# Designing an antibody Fv against a DUF5678 domain

The site on this target, a DUF5678 domain-containing protein from Euryarchaeota, mixes greasy side chains with charged ones across helices, strands and loops. A binder must cover the nonpolar surface while satisfying the polar groups it buries. None of the binders here has been made or assayed, and all structures and outcomes are computed.

Target sequence: MQIEVPQISVEEQKKYAGKHVAIVKDKIVAYGNTAKEAFQKAKKLFPEKKTEEIGLMYIPREEMMIL

Starting Fv: VH: QVQLVQSGAEVKKPGSSVKVSCKASGGNFDFYEIGWVRQAPGQGLEWVGSVIIFISQTNYARKFQGRVTITADKSSNIAYMELTSLRFEDTAVYYCARVGNGNPDDDDGSLGGVLDVWGQGTTVTVSS VL: QSALTQPPSASGSPGQSVTISCTGTYNYGGRSASVSWYQQHAGKVPKLMIFETSKRASGVPDRFSGSKSGNTASLTVSGLQAEDEADYYCSSFVLSLNQIVFGGGTKLTVL

A model of the two together, with the target as the first chain:
């Protein structure tokens, strides 16, 4: 299943730089140093959500290059 | 230590499909993101797409959207890349690689933005 | 078309230093991750050399270094040796695409 890439603000990129975020309904709901950590935190917050309802995304460190 | 071993070379006709396999060993495959990169003869590296295994979340480069399907079988620790409607320009070496944090000895797979473990490559030749 | 521009070739003599550049092209209007560098000897699989702009991957000699200034990342190979002759690719993660992109590659020749 593909996720739609959410719009990540500059503030969010700075806050979560180098982290993995879990996304529910286009919102960041958890984060971690690994995808597993972020997912597990999101499952604890939303135990009723199925695996396919939780997106995962790597947030790069602050802008190194403008592309 | 994590290792990726790919299936053997393929010769295909235009209009057909190819499915390349990538078997992982030495780690927690379910938590990997496996990416696919191709390299046509004499050309550079080109991103094809990826899958985050345990949630089956895929991301495909726009150039391949509609022709590529990336999947994984968690029970066998094998990821697959299938490319359909093959053209002569699809002739390339296809690599699988783990998308990680830069530490190839990390068994738990931290998603990152780098390809820290690579398969040996699979040559796909599209010839009539 | 590549979002990252590299010179197609670079050269140096043994013992010299060579720098390979990697510049964003502004084609995607997005933000990217830090830069990574890969080495590929002819007929071989690529190998991660530098990640997070300046961190060396395990086993990479310290004569390989990475840096960034403005919109340009650089790979510097000091004390050039014959085995450094290879193709070098920069790479970055583009947030708006949620994808890795590569530069076009630089062929480094040791004279």
């Amino acid at each position: 299943m593909q996720i739609e890439v959410p719009q990540i603000s500059v503030e969010e990129q700075k806050k979560y730089a180098g982290k993995h975020v879990a996304i529910v309904k286009d919102k960041i709901v958890a984060y971690g140093n690994t995808a597993k950590e972020a997912f597990q935190k999101a499952k604890k917050l939303f135990p009723e959500k199925k695996t396919e309802e939780i997106g995962l995304m790597y947030i790069p460190r602050e802008e190194m290059m403008i592309l | 230590q994590v290792q990726l071993v790919q299936s053997g070379a393929e010769v295909k006709k235009p209009g057909s499909s190819v499915k390349v396999s990538c078997k992982a060993s030495g780690g927690n495959f379910d938590f990997y993101e496996i990416g696919w990169v191709r390299q046509a003869p004499g050309q550079g590296l080109e991103w094809v797409g990826s899958v985050i295994i345990f949630i089956s979340q895929t991301n495909y480069a726009r150039k391949f959207q509609g022709r590529v399907t990336i999947t994984a079988d968690k029970s066998s620790n094998i990821a697959y890349m299938e490319l359909t409607s093959l053209r002569f320009e699809d002739t390339a070496v296809y690599y699988c690689a783990r998308v990680g944090n830069g530490n190839p000895d990390d068994d738990d797979g931290s998603l990152g933005g780098v390809l820290d473990v690579w398969g040996q490559g699979t040559t796909v030749t599209v010839s009539s | 078309q590549s979002a990252l521009t590299q010179p197609p070739s670079a050269s140096g003599s043994p013992g010299q230093s060579v720098t390979i550049s990697c510049t964003g092209t502004y084609n995607y209007g997005g933000r990217s991750a830090s830069v990574s560098w890969y080495q590929q000897h002819a007929g071989k699989v690529p190998k991660l050399m530098i990640f997070e702009t300046s961190k060396r991957a395990s086993g990479v000699p310290d004569r390989f270094s990475g840096s960034k200034s403005g919109n340009t990342a650089s790979l510097t190979v000091s004390g050039l040796q014959a085995e450094d002759e290879a193709d070098y690719y920069c790479s970055s993660f583009v947030l708006s695409l949620n994808q890795i992109v590569f530069g076009g590659g630089t062929k480094l020749t040791v004279l």

Numbering runs sequentially along each chain, not by an antibody scheme. Each trial edits the template, meaning the best design so far.

Trial 1. Let's talk about heavy-chain p.Leu111Asp with light-chain p.Tyr26His/p.Asn98Pro. The set is predicted to hurt binding. Heavy-chain Leu111 in CDR-H3 rests on target His20 and Ala35 and hydrogen-bonds to His20 through its backbone, whereas aspartate only grazes the surface. Light-chain Pro98 keeps the old contacts and His26 reaches target Leu67, so the CDR-H3 loss is the likelier cause.

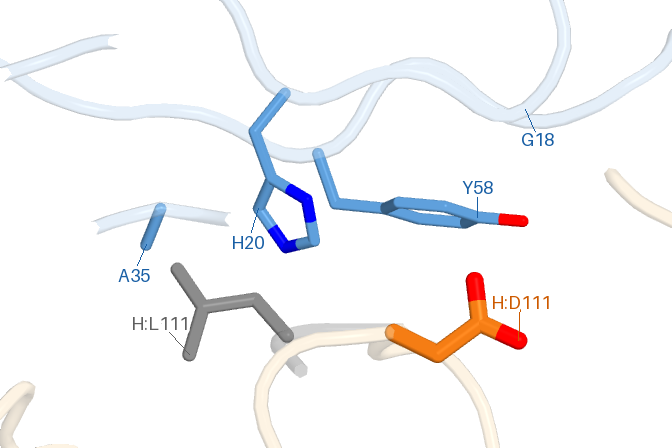
Heavy-chain p.Leu111Asp near target His20, Ala35 and Tyr58, with the old side chain gray, the new one orange and target residues blue. Here and below, any dashes link polar atoms that lie close in one sampled model; only those that persist from model to model count as bonds in the text.

Trial 2. Between the template and the variant with heavy-chain p.Leu111Phe and light-chain p.Gly29Trp/p.Leu95Lys, the better predicted binder is the template. Heavy-chain Phe111 preserves leucine's contacts, and light-chain Trp29 finds no steady partner. In CDR-L3, light-chain Leu95 lies against target Ile8, Gln13, Met57 and Pro60. Lysine stays there and hydrogen-bonds to Gln13, but probably pays for bringing charge into mostly nonpolar surroundings.

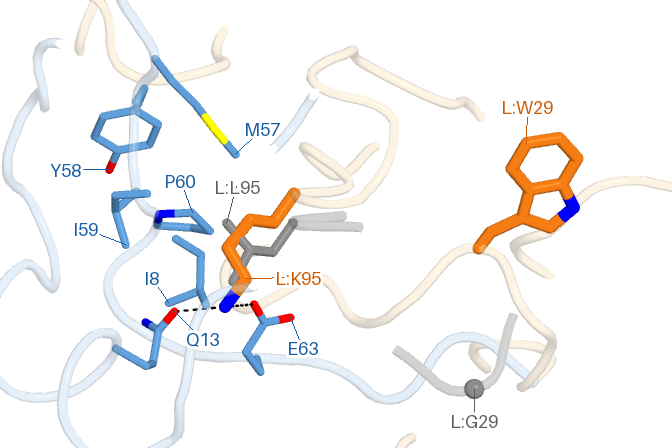
Light-chain p.Gly29Trp/p.Leu95Lys, with target Ile8, Gln13, Met57 and Pro60.

Trial 3. The computed outcome for heavy-chain p.Ile55Phe with light-chain p.Arg31Lys/p.Leu95Ile is a loss against the template. Light-chain Arg31 in CDR-L1 hydrogen-bonds to target Gln13 and the Ile8 backbone; lysine, with no guanidinium group, holds neither bond. Light-chain Ile95 loses target Ile8 and Met57, suggesting that shape matters as well as greasiness. Heavy-chain Phe55 keeps isoleucine's partners, although neighboring Phe54 loses some packing.

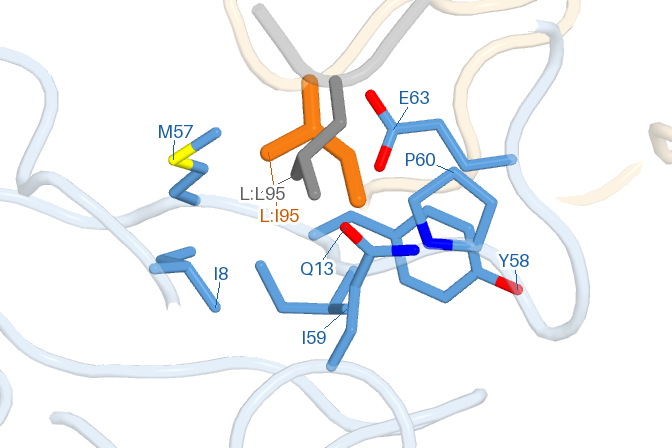
Light-chain p.Leu95Ile among target Ile8, Gln13, Met57 and Pro60.

Trial 4. Heavy-chain p.Asn59Leu with light-chain p.Arg31Asn/p.Ala33Phe likely makes a looser binder, by prediction. The shorter light-chain Asn31 still bonds to the target Ile8 backbone but no longer reaches Val10 or Gln13. Light-chain Phe33 trades alanine's packing on target Pro60 for a backbone bond with Glu63. Heavy-chain position 59 remains peripheral.

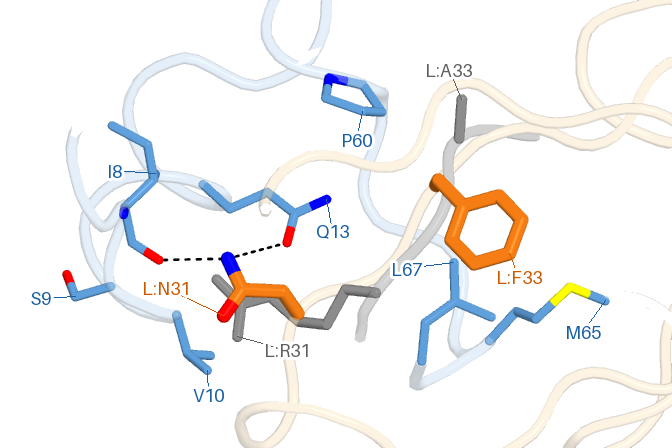
Light-chain p.Arg31Asn/p.Ala33Phe near target Ile8, Val10, Gln13 and Pro60.

Trial 5. Should heavy-chain p.Asn28Ser/p.Leu111Asn and light-chain p.Ser34Phe be adopted, the target is expected to be held more tightly. Heavy-chain Asn111 keeps the backbone bond to target His20 and exchanges Ala35 for Tyr58. Light-chain Phe34 gains contact with target Glu62, while heavy-chain Ser28 makes none. Heavy-chain Phe31 also spreads onto target Ala35, Phe39 and Leu56, plausibly improving nonpolar coverage. Credit cannot be divided, and all three edits enter the template.

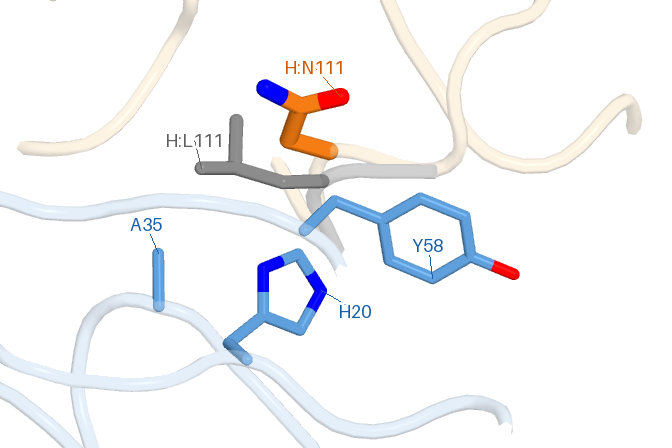
Heavy-chain p.Leu111Asn beside target His20, Ala35 and Tyr58.

Trial 6. Here is the prediction for heavy-chain p.Gly112Asn with light-chain p.Ser32Pro/p.Thr53Ile: probably a loss in affinity. The template's CDR-L1 pairs with the backbone of the target's C-terminal tail, light-chain Ser32 bonding to Met65. Proline lacks an amide hydrogen and shifts its bonding to target Glu63, while light-chain Gly29 and Gly30 release Leu67. Light-chain Ile53 also forfeits a hydrogen bond to target Glu62. Heavy-chain Asn112's new packing on target Tyr58 apparently cannot compensate.

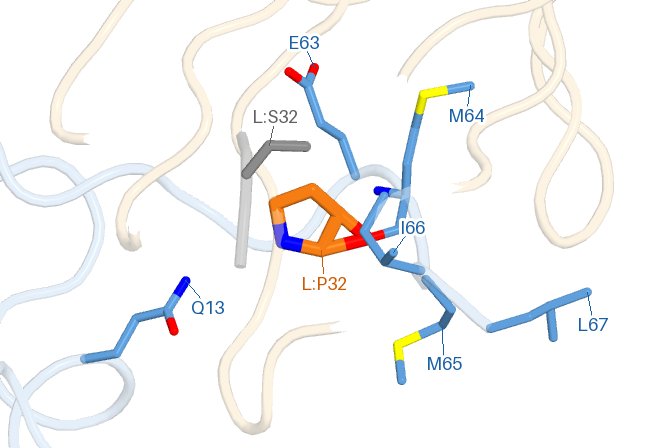
Light-chain p.Ser32Pro beside target Glu63, Met64, Met65 and Leu67.

Trial 7. Consider heavy-chain p.Glu33Pro/p.Gly109Asp with light-chain p.Ser96Arg. The set is predicted to help binding. Heavy-chain Asp109 meets target Lys36 where glycine had no steady contact; the opposite charges may suit each other, though no salt bridge appears. Heavy-chain Pro33 stays off the target, and light-chain Arg96 merely brushes target Val5 and Gln7. All three are carried forward.

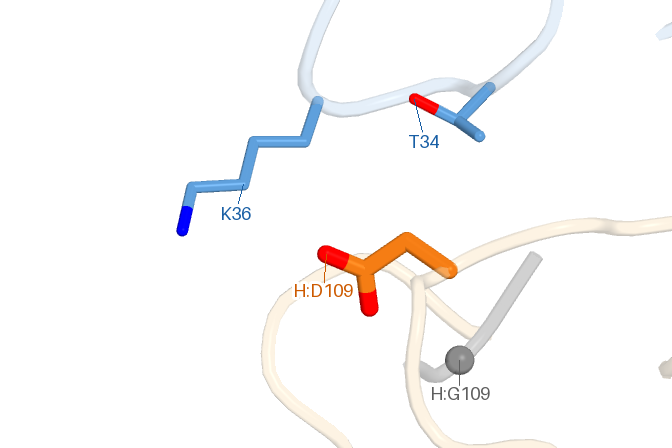
Heavy-chain p.Gly109Asp near target Thr34 and Lys36.

Trial 8. Of the template and the variant with heavy-chain p.Thr58Ser and light-chain p.Tyr26Ile/p.Ala33Asp, the modelled better binder is the template. Light-chain Asp33 replaces a marginal contact with a salt bridge to target Arg61 and hydrogen bonds to Tyr58 and the Arg61 backbone. The other edited positions change little, but heavy-chain Asn111 loses its packing on target His20. The contacts explain this poorly; stripping water from the carboxylate may cost more than its bonds repay.

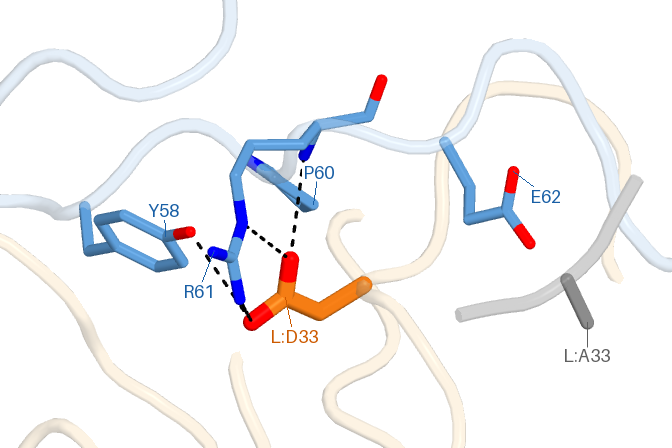
Light-chain p.Ala33Asp near target Tyr58, Pro60 and Arg61, with the old binder laid onto the new pose.

Trial 9. Relative to the template, the predicted outcome for heavy-chain p.Ile53Pro/p.Leu115Val with light-chain p.Ala57Pro is a gain. None of these positions, in CDR-H2, CDR-H3 and CDR-L2, steadily touches the target before or after, so contacts offer no explanation. The prolines might restrict their loops to useful shapes. All three edits join the template.

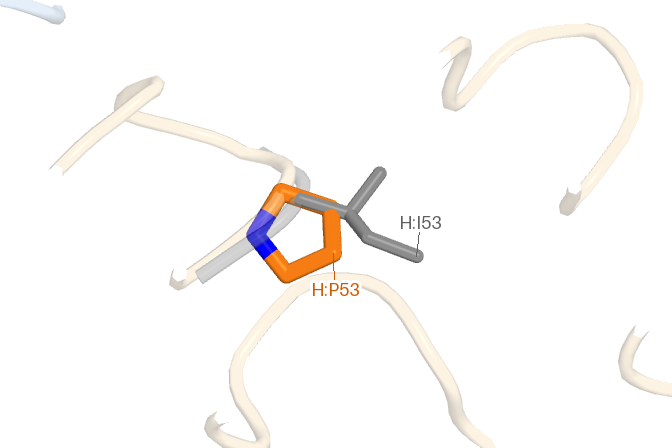
Heavy-chain p.Ile53Pro, with no target residue close enough to draw.

Trial 10. Heavy-chain p.Ile55Val/p.Ser110Asn with light-chain p.Arg96Lys leaves predicted binding neither tighter nor looser. Heavy-chain Val55 in CDR-H2, one carbon smaller, loses target Gly55 but still covers Phe39, Thr51 and Leu56, which seems sufficient. The other two positions stay at the rim, and the template stands.

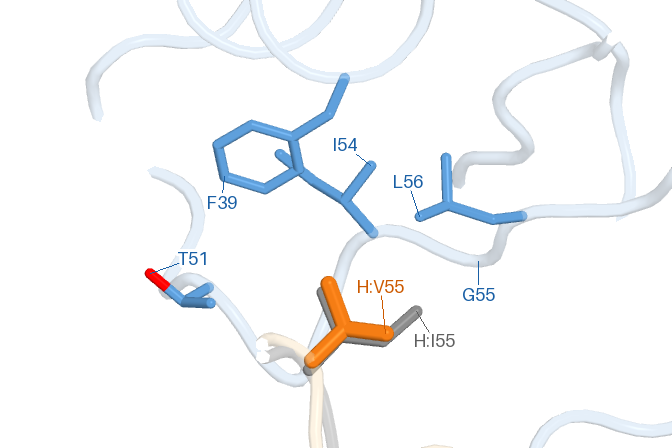
Heavy-chain p.Ile55Val against target Phe39, Thr51, Gly55 and Leu56.

Trial 11. Should heavy-chain p.Asp109His and light-chain p.Ser32Val/p.Ser92Phe be adopted, the computed grip on the target is weaker. Heavy-chain Asp109 by now hydrogen-bonds to target His20 and the Ala35 backbone, and histidine loses these bonds. Light-chain Val32, lacking a hydroxyl, only leans on target Met65, and light-chain Tyr28 and Gly29 lose their backbone bonds to Leu67. Light-chain Phe92 adds packing on the tail, apparently a poor substitute.

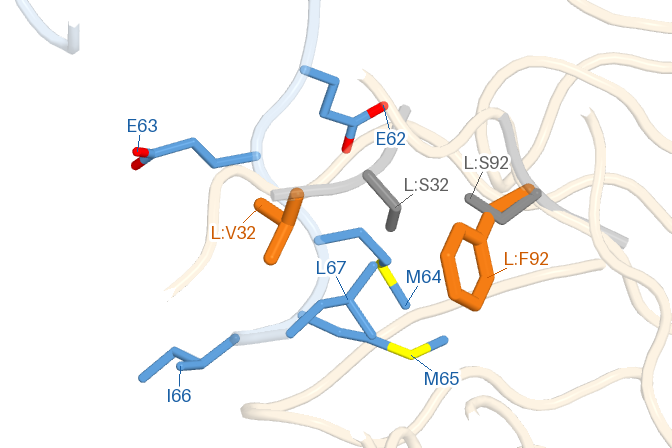
Light-chain p.Ser32Val/p.Ser92Phe beside target Met65, Ile66 and Leu67.

Trial 12. The forecast for heavy-chain p.Ser56Lys/p.Gly113Leu with light-chain p.Tyr28Glu is probably no real difference in affinity. Two marginal positions fill out: heavy-chain Lys56 meets target Glu52, and heavy-chain Leu113 covers target Tyr58 and Pro60. However, light-chain Phe93 loses Pro60, and light-chain Glu28 lacks tyrosine's backbone bond to target Leu67. Gains and losses may cancel, and the template is retained.

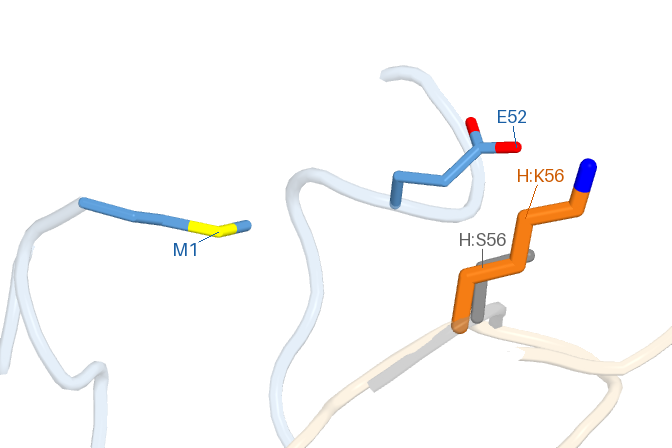
Heavy-chain p.Ser56Lys near target Met1 and Glu52.

Trial 13. Now take heavy-chain p.Pro33Lys/p.Pro53Leu with light-chain p.Phe34Ser. The set is predicted to hurt binding. None of the outgoing residues steadily touches the target in this template, and light-chain Ser34 even gains contact with target Glu63. Yet heavy-chain Asn111 loses target Tyr58, and light-chain Tyr28 loses its packing on Leu67. This hints that the replaced residues support loop shape.

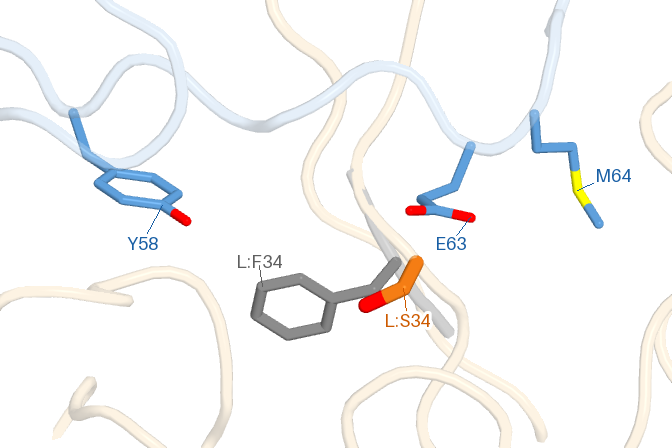
Light-chain p.Phe34Ser near target Tyr58, Glu63 and Met64.

Trial 14. Between the template and the light-chain p.Gly30Leu/p.Arg31Glu/p.Leu95Val variant, the model's better binder is the template. Light-chain Leu30 drops glycine's backbone bond to target Leu67. Light-chain Glu31, unable to donate side-chain hydrogen bonds as arginine does, disengages. Light-chain Val95 retains only target Pro60, consistent with a pocket that suits leucine's length and branching.

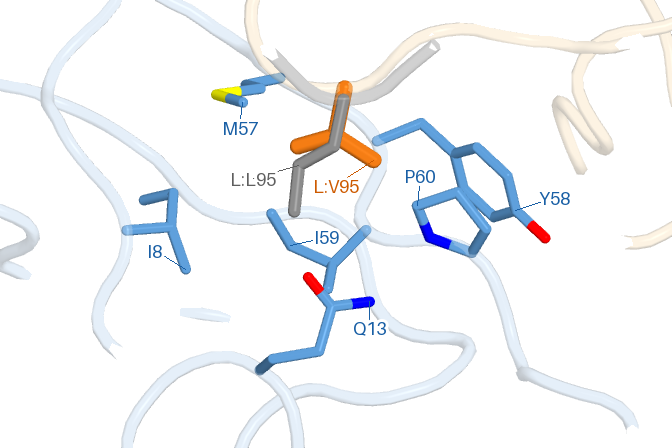
Light-chain p.Leu95Val among target Ile8, Gln13, Met57 and Pro60.

Trial 15. The modelled outcome for heavy-chain p.Gln57Ala with light-chain p.Glu52Tyr/p.Arg96Gly is a large loss against the template. Heavy-chain Gln57 hydrogen-bonds to the backbone of target Leu56, which alanine's methyl group cannot do. Both light-chain positions make only glancing contact before and after. The missing bond is therefore the leading suspect, although glycine could also loosen CDR-L3.

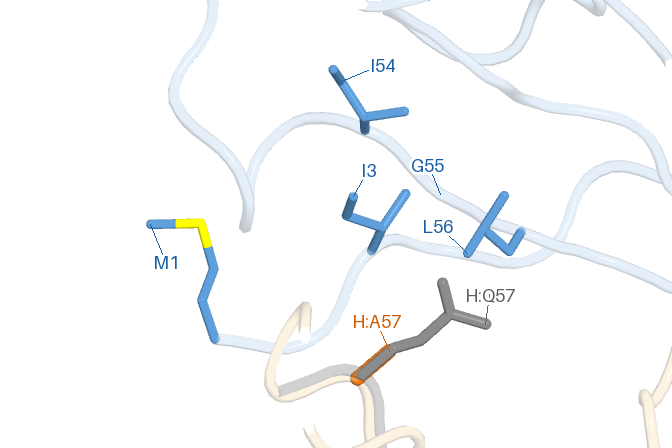
Heavy-chain p.Gln57Ala near target Met1, Ile3 and Leu56.

Trial 16. Heavy-chain p.Phe31Asp with light-chain p.Asn27Leu/p.Ala33Leu is expected to make a far looser binder. Heavy-chain Phe31 in CDR-H1 covers target Ala35, Lys36, Phe39 and Leu56. Aspartate scarcely reaches Lys36, and the pose shifts, suggesting that this patch needs nonpolar cover more than a countercharge. Light-chain Leu33 also gives up target Pro60, while light-chain position 27 remains marginal.

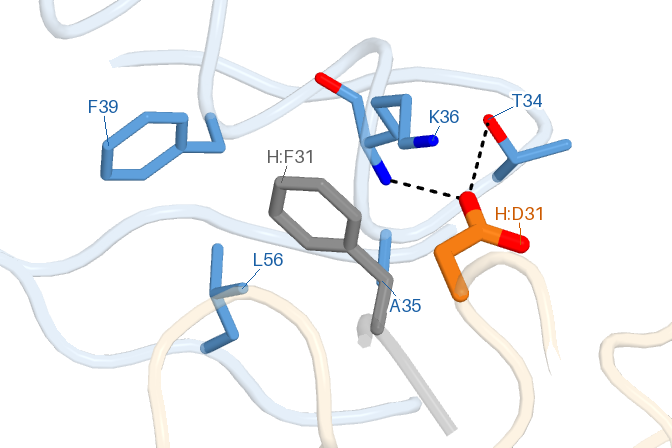
Heavy-chain p.Phe31Asp facing target Ala35, Lys36, Phe39 and Leu56.

Trial 17. Should heavy-chain p.Ile52Asp and light-chain p.Ala33Val/p.Phe34Trp be adopted, the target is predicted to be held far more weakly. No reliable pose emerges, so the new contacts cannot be read. Charge beside target Leu56, which heavy-chain Ile52 brushes, could be responsible. So could added bulk in CDR-L1, where light-chain Ala33 sits against target Pro60.

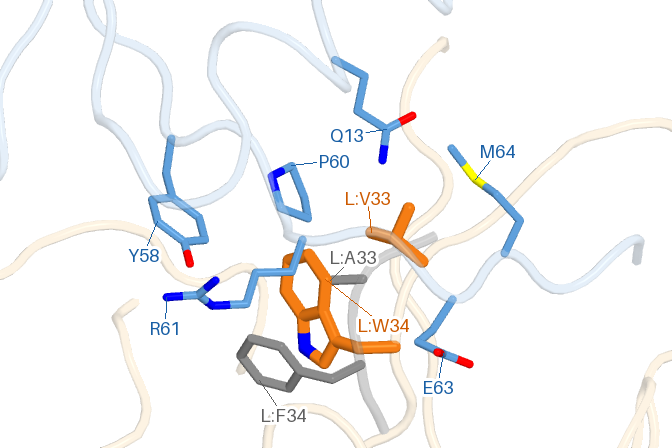
Light-chain p.Ala33Val/p.Phe34Trp near target Tyr58, Pro60, Arg61 and Glu63.

The best design overall is the template from trial 9, carrying heavy-chain p.Asn28Ser/p.Glu33Pro/p.Ile53Pro/p.Gly109Asp/p.Leu111Asn/p.Leu115Val and light-chain p.Ser34Phe/p.Ala57Pro/p.Ser96Arg. It is predicted to bind far better than the start, with a confidently modelled interface.

Final Fv: VH: QVQLVQSGAEVKKPGSSVKVSCKASGGSFDFYPIGWVRQAPGQGLEWVGSVIPFISQTNYARKFQGRVTITADKSSNIAYMELTSLRFEDTAVYYCARVGNGNPDDDDDSNGGVVDVWGQGTTVTVSS VL: QSALTQPPSASGSPGQSVTISCTGTYNYGGRSAFVSWYQQHAGKVPKLMIFETSKRPSGVPDRFSGSKSGNTASLTVSGLQAEDEADYYCSSFVLRLNQIVFGGGTKLTVL

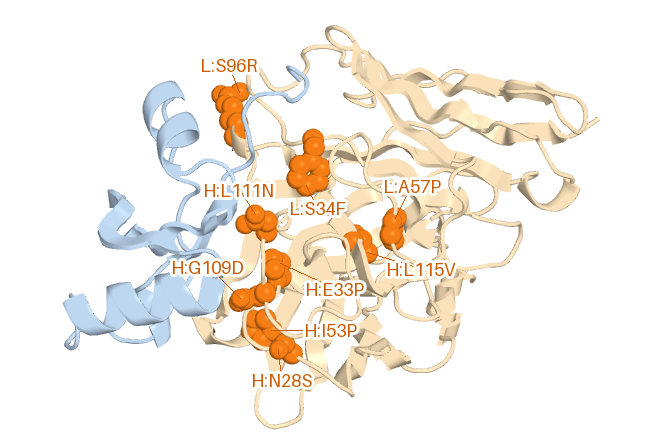
The final complex, target pale blue and binder pale orange, with side chains that differ from the start as orange spheres.

What does this target want? Every trial combines edits, so preferences at single positions are inferences. The predictions favor nonpolar cover for the patch around target Phe39 and Leu56, supplied by aromatic heavy-chain Phe31 and Phe54 and by isoleucine or valine at heavy-chain 55. They also favor light-chain Leu95 against target Ile8, Met57 and Pro60, and Phe93 on target Tyr58 and Pro60.

The favored polar residues largely address the target's backbone: heavy-chain Gln57 at Leu56, heavy-chain Asp109 at Ala35, and light-chain Arg31 at Ile8, with a further bond to Gln13. Light-chain Tyr28, Gly29, Gly30 and Ser32 pair with the target's tail at Met65 and Leu67. Neutral asparagine suits heavy-chain 111, and the heavy-chain prolines at 33 and 53 appear worth keeping.

The predictions argue against charge at heavy-chain 31 or 52 and light-chain 95, against shortening heavy-chain Gln57 or light-chain Arg31, and against enlarging light-chain Ala33. They also discourage edits that break CDR-L1's pairing with the tail, even when these add packing elsewhere.